The target is a bacterial protein-tyrosine-phosphatase, an enzyme that removes phosphate from phosphotyrosine.

Target sequence: MSELLEQLAQRQAPLERILMVCLGNICRSPSAEGVLRAALTRHGLDQVITVDSCGTSDWHVGGQPDSRAIAHAAKRGHDISTLRARQLCEQDFHDFDLILVMDDANLADTRALAARSNSGDQALIGRLLDLLPIPLPALAAGSREVPDPYTGGPDAFERVLDLIDVACEALIAALPAATTARARS

The starting design is a 63-residue helical minibinder: MTREELLRRLYERAGDREEFERVFDEVFERMSELRRKRGFRYGEDEADLSFLAAFLAAWLASA

The site on the target combines its N-terminal region (Met1 to Gln10), a largely nonpolar loop (Leu132 to Ala138), and a helical stretch (Val166 to Ala174) with the loop that follows it. All structures and binding outcomes here are predictions from modeled complexes, not measurements. Each variant is made from and compared with the best design so far, the incumbent.

## Variant 1: positions 50 and 51

The predicted interaction between the target and the Ser50Lys/Phe51Tyr variant suffers. The replacements add a positive charge and an aromatic hydroxyl to binder helix 3. Neither this variant nor the starting design can be placed reliably on the target, so contacts cannot explain the loss.

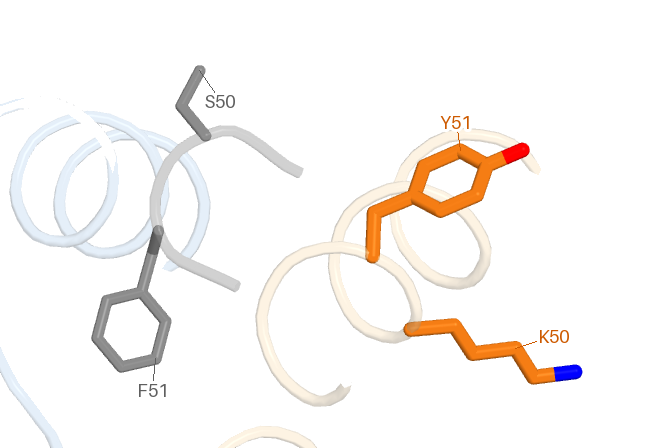
Ser50Lys/Phe51Tyr, with the old binder overlaid on the new pose; old side chains are gray, new ones orange, and target residues, in views that include them, blue. Each close-up shows one of several predicted models, with close polar atoms joined by dashes; the description keeps to bonds found in a majority of the models.

## Variant 2: positions 38, 51 and 59

After Arg38Asn/Phe51Leu/Trp59Met, the binder is expected to lose affinity relative to the incumbent. It gives up a charge on helix 2 and two aromatic side chains on helix 3, but its placement remains uncertain and no single replacement can be blamed.

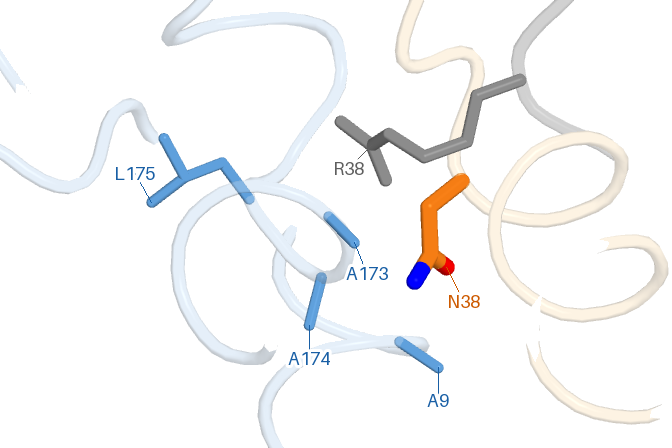
Arg38Asn near target Ala9, Ala173, Ala174 and Leu175, with the old binder overlaid on the new pose.

## Variant 3: position 62

Computed against the incumbent, Ser62Thr is flat for binding. Threonine keeps the hydroxyl and adds a methyl near the end of binder helix 3, with no dependable contacts before or after. The starting design stays.

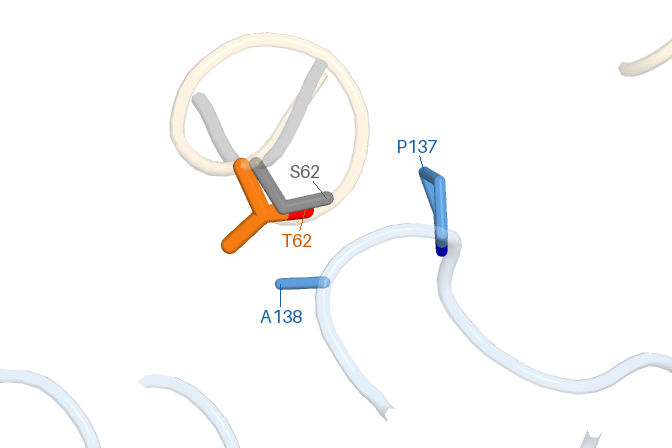
Ser62Thr beside target Pro137 and Ala138.

## Variant 4: positions 26, 35 and 55

For Glu26Val/Arg35Leu/Phe55Leu, predicted affinity is lower than the incumbent's. Two charged residues on binder helix 2 become hydrophobic, and helix 3 loses a ring. With no trustworthy pose for either design, the cause stays open.

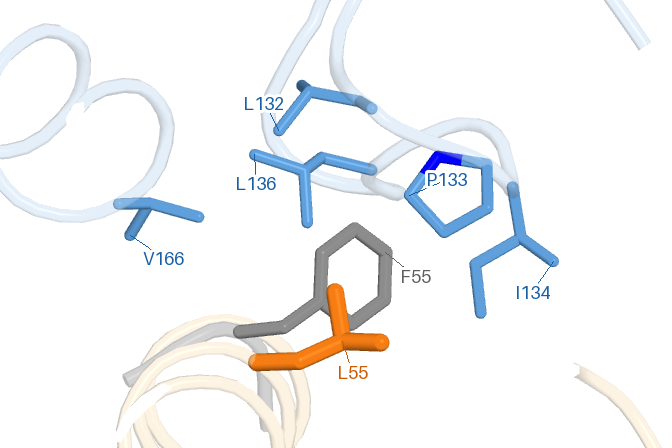
Phe55Leu with target Leu132, Pro133, Ile134, Leu136 and Val166.

## Variant 5: positions 31 and 38

With Met31Phe/Arg38Gln, the modeled interaction benefits, and this variant becomes the incumbent. A defined pose now appears. On binder helix 2, Phe31 lies against target Leu5, Pro133, Ala170, Ala173 and Ala174, while Gln38 meets target Ala9 and hydrogen-bonds to the backbone of Ala174 and Leu175.

A ring suits that nonpolar patch, and an amide suits the backbone groups exposed where a helix ends. Either could explain the gain, since they arrive together.

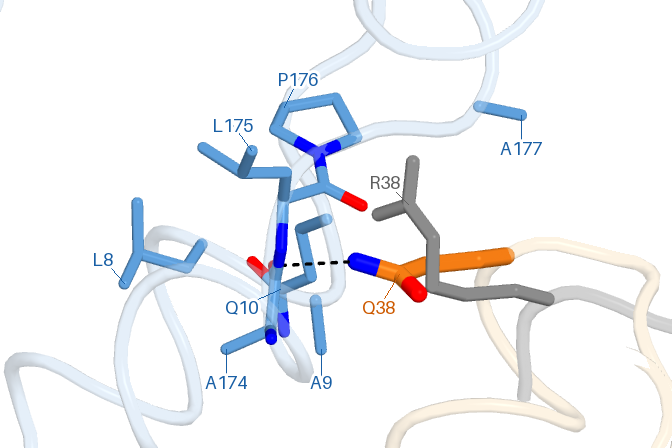
Arg38Gln among target Leu8 to Gln10 and Ala174 to Ala177.

## Variant 6: positions 54 and 59

Ala54His/Trp59Gly brings a large predicted loss in affinity relative to the incumbent. Beforehand, binder Ala54 rests against target Glu169, and binder Trp59 covers target Leu136 and Pro137. Afterward the pose is unreliable. Histidine may crowd the target helix, while glycine removes the indole and may weaken binder helix 3.

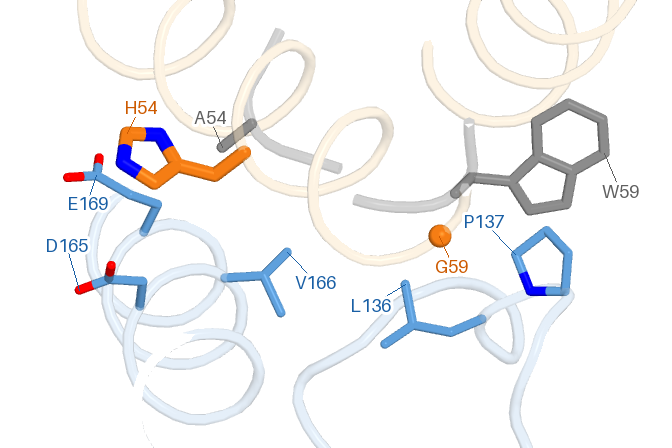
Ala54His/Trp59Gly with target Leu136, Pro137, Asp165, Val166 and Glu169.

## Variant 7: position 31

Against the incumbent, Phe31Asn computes as positive for binding, and it is carried forward. The ring's broad packing gives way to a glancing contact with target Pro133, while binder Lys37 picks up target Met1.

These contacts do not readily explain the gain, though a smaller residue may let helix 2 settle differently. The pose evidently does not need Phe31, which hints that Gln38 matters in variant 5 without proving it.

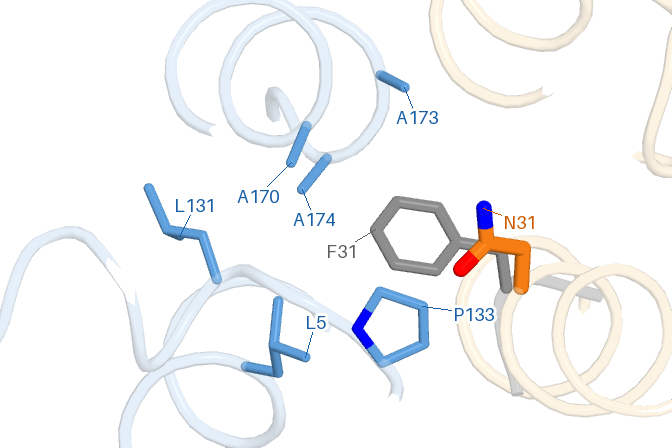
Phe31Asn with target Leu5, Pro133, Ala170, Ala173 and Ala174.

## Variant 8: position 62

For Ser62Thr on this background, predicted affinity is similar to the incumbent's. Both side chains lie against target Ala138, so the extra methyl appears to add little. Binder Trp59 loses its contact with target Leu136 at no evident net cost, and Ser62 stays.

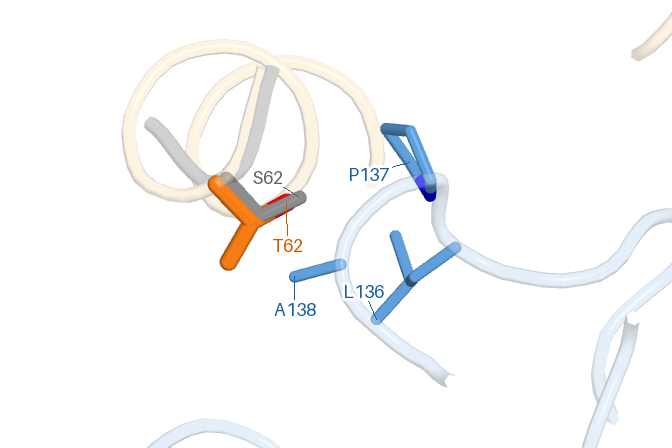
Ser62Thr beside target Leu136, Pro137 and Ala138.

## Variant 9: positions 51 and 62

The modeled interaction of Phe51Ala/Ser62Thr with the target suffers. In the incumbent, Phe51 bridges target Pro133 in the loop and Glu169, Ala170 and Ala173 in the helix, whereas the variant has no well-defined placement. Since Ser62Thr alone is neutral on this background, losing the ring is the likely cause: alanine is too short to span that gap.

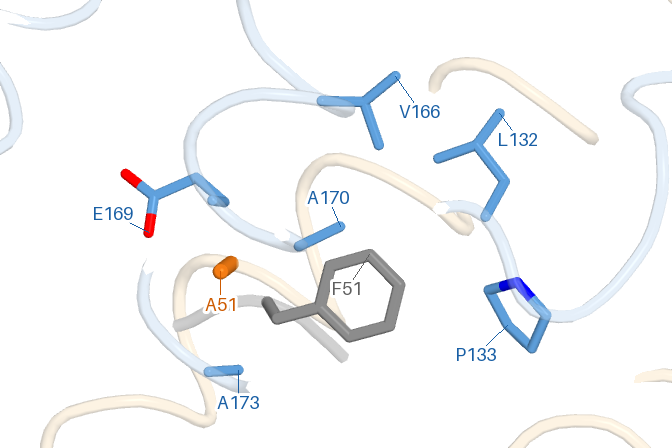
Phe51Ala overlaid on the earlier pose, with target Pro133, Val166, Glu169, Ala170 and Ala173.

## Variant 10: positions 35 and 59

After Arg35Phe/Trp59Val, expected affinity falls far below the incumbent's, and the pose becomes uncertain. Phenylalanine cannot reproduce the hydrogen bond from binder Arg35 to the backbone of target Ala173. Valine offers much less surface than tryptophan to target Leu136 and Pro137. Either loss, or both, could be responsible.

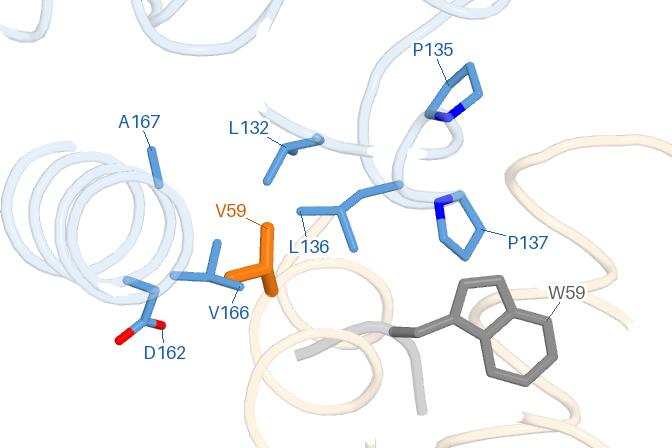
Trp59Val overlaid on the earlier pose, with target Pro135, Leu136, Pro137 and Val166.

## Variant 11: positions 48 and 54

The computed outcome of Asp48Glu/Ala54Phe is strongly negative for binding. In the incumbent, Asp48 only grazes target Ala173, and Ala54 just reaches target Val166 and Glu169. The variant no longer docks convincingly. As with histidine in variant 6, bulk at binder position 54 may hold the helices apart, although neither replacement is tested alone.

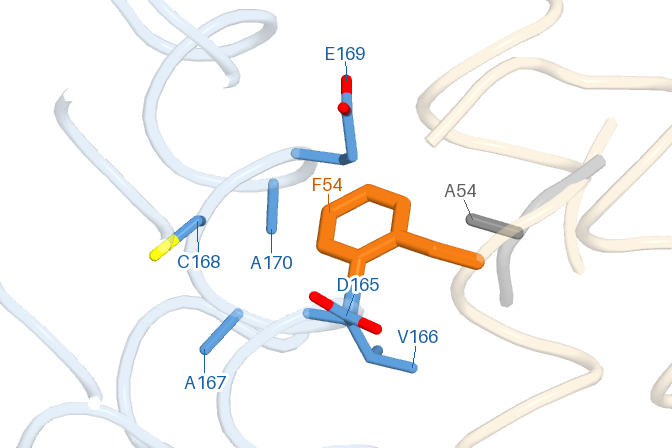
Ala54Phe with target Asp165 through Ala170.

## Variant 12: positions 34 and 35

For Leu34Ile/Arg35Tyr, predicted affinity is far lower than the incumbent's. Binder Leu34 sits against target Met1, Ala9 and Ala174 before the change, and no reliable pose survives it. An aromatic ring again displaces the arginine that bonds to target Ala173, making that a plausible cause, but beta-branched isoleucine could also alter the packing.

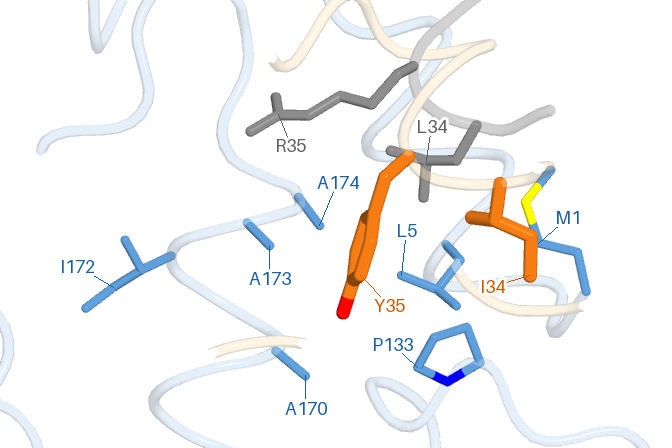
Leu34Ile/Arg35Tyr with target Met1, Leu5, Pro133, Ala173 and Ala174.

## Variant 13: positions 40 and 47

With Phe40Trp/Ala47Gly, the predicted interaction suffers badly. The incumbent's loop residue Phe40 contacts target Ala177, and its Ala47 nestles against target Ile172 and Ala173. The variant's placement is doubtful. Glycine removes a packing methyl and may loosen binder helix 3, while the larger tryptophan may fit the loop poorly.

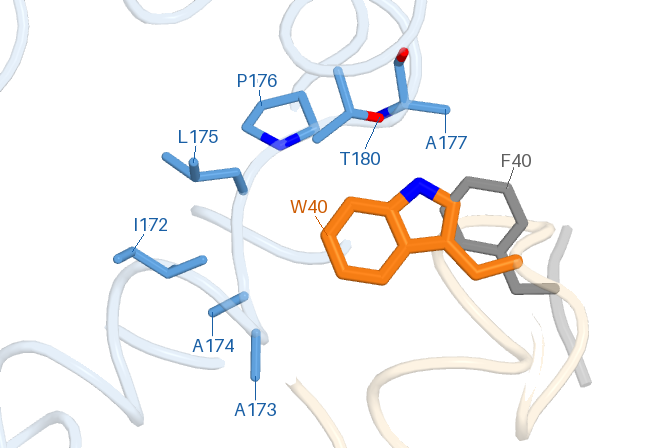
Phe40Trp with target Ile172 through Ala177 and Thr180.

## Variant 14: positions 40 and 48

After Phe40Ile/Asp48Ser, the binder shows a predicted gain in affinity, and both replacements are kept. Ile40 gives up the contact with target Ala177 and has no consistent partner, while Ser48, like aspartate, only brushes target Ala173.

Elsewhere, binder Arg35 and Gln38 gain hydrogen bonds to the target backbone at Leu175 and Leu8, respectively. Binder Phe55 loses target Pro133, and binder Trp59 loses target Leu136. The benefit may therefore come from a small shift in how the binder sits.

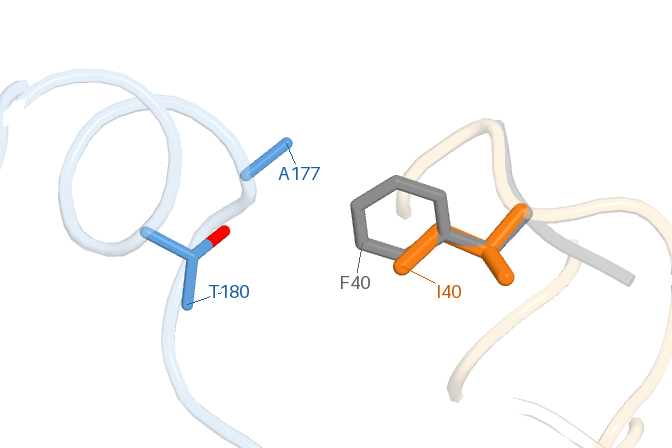
Phe40Ile with target Ala177 and Thr180.

## Variant 15: positions 7, 34 and 37

Computed against the incumbent, Leu7Phe/Leu34Val/Lys37Arg is positive for binding, and all three replacements carry forward. Position 7, on binder helix 1, makes no lasting target contact either way. Val34 retains target Met1 and Ala174 but drops Ala9, while Arg37 retains target Ala9 but drops Met1.

Binder Val27 also stops contacting target Pro133, and binder Arg30 and Arg35 lose their hydrogen bonds to the backbone of target Pro133 and Leu175, respectively. The contacts thus leave the gain unexplained.

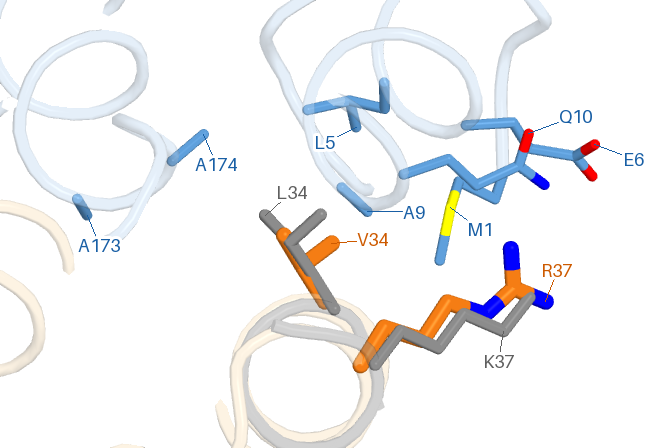
Leu34Val/Lys37Arg with target Met1, Leu5, Glu6, Ala9 and Ala174.

## Variant 16: positions 33, 50 and 62

For Glu33Lys/Ser50Ala/Ser62Thr, modeled affinity is lower than the incumbent's. Binder position 33 still only skims target Met1, and position 62 still meets target Ala138. Ala50, however, trades serine's hydrogen bond to target Glu169 for faint contact with His43 and Glu169.

That lost bond is the likeliest cause, though the charge reversal may contribute. A hydrogen bond from binder Arg30 to the backbone of target Pro133 and a contact from binder Gln38 to target Ala9 appear but do not compensate.

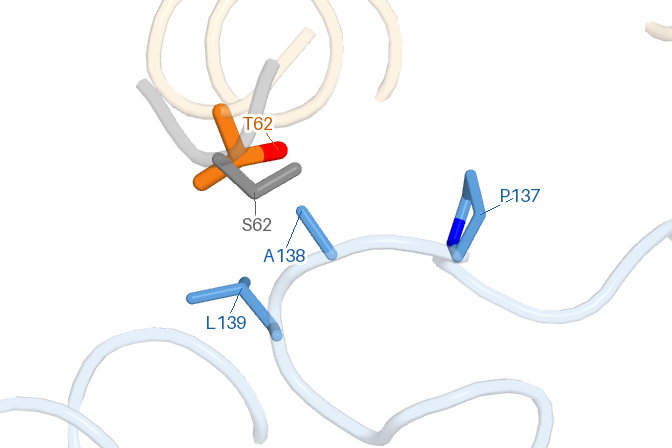
Ser62Thr beside target Pro137, Ala138 and Leu139.

## The resulting design and what the target wants

The best design is variant 15, predicted to bind far better than the start and with a confidently modeled interface. It carries Leu7Phe/Met31Asn/Leu34Val/Lys37Arg/Arg38Gln/Phe40Ile/Asp48Ser.

Final sequence: MTREELFRRLYERAGDREEFERVFDEVFERNSEVRRRQGIRYGEDEASLSFLAAFLAAWLASA

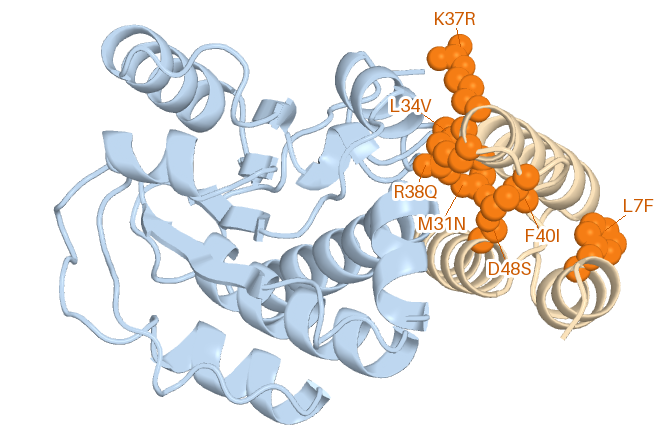
The final complex, with the target pale blue, the binder pale orange, and side chains that differ from the start as orange spheres.

On binder helix 2, the predictions favor side chains that hydrogen-bond to the target backbone: Arg35 to target Ala173, and Gln38 to target Ala174 and Leu175. An aliphatic residue at 34 and a long basic one at 37 cover the target's N-terminal region, while binder Glu26, Val27 and Arg30 gather around target Ile134. At 31, asparagine is preferred to phenylalanine despite making less contact.

On binder helix 3, they favor small residues facing the target helix: alanine at 47 and 54, and a serine at 50 that bonds to target Glu169. Aromatic side chains reach the target's nonpolar loop, with Phe51 at Pro133, Phe55 at Ile134 and Leu136, and Trp59 at Pro137. Binder positions 40 and 48 accept isoleucine and serine together, and 62 takes serine or threonine.

The predictions argue against stripping the ring from binder position 51. They also disfavor variants with aromatics at 35, glycine at 47, no hydroxyl at 50, bulk at 54 or a small residue at 59, though each of those cautions rests on replacements made in combination.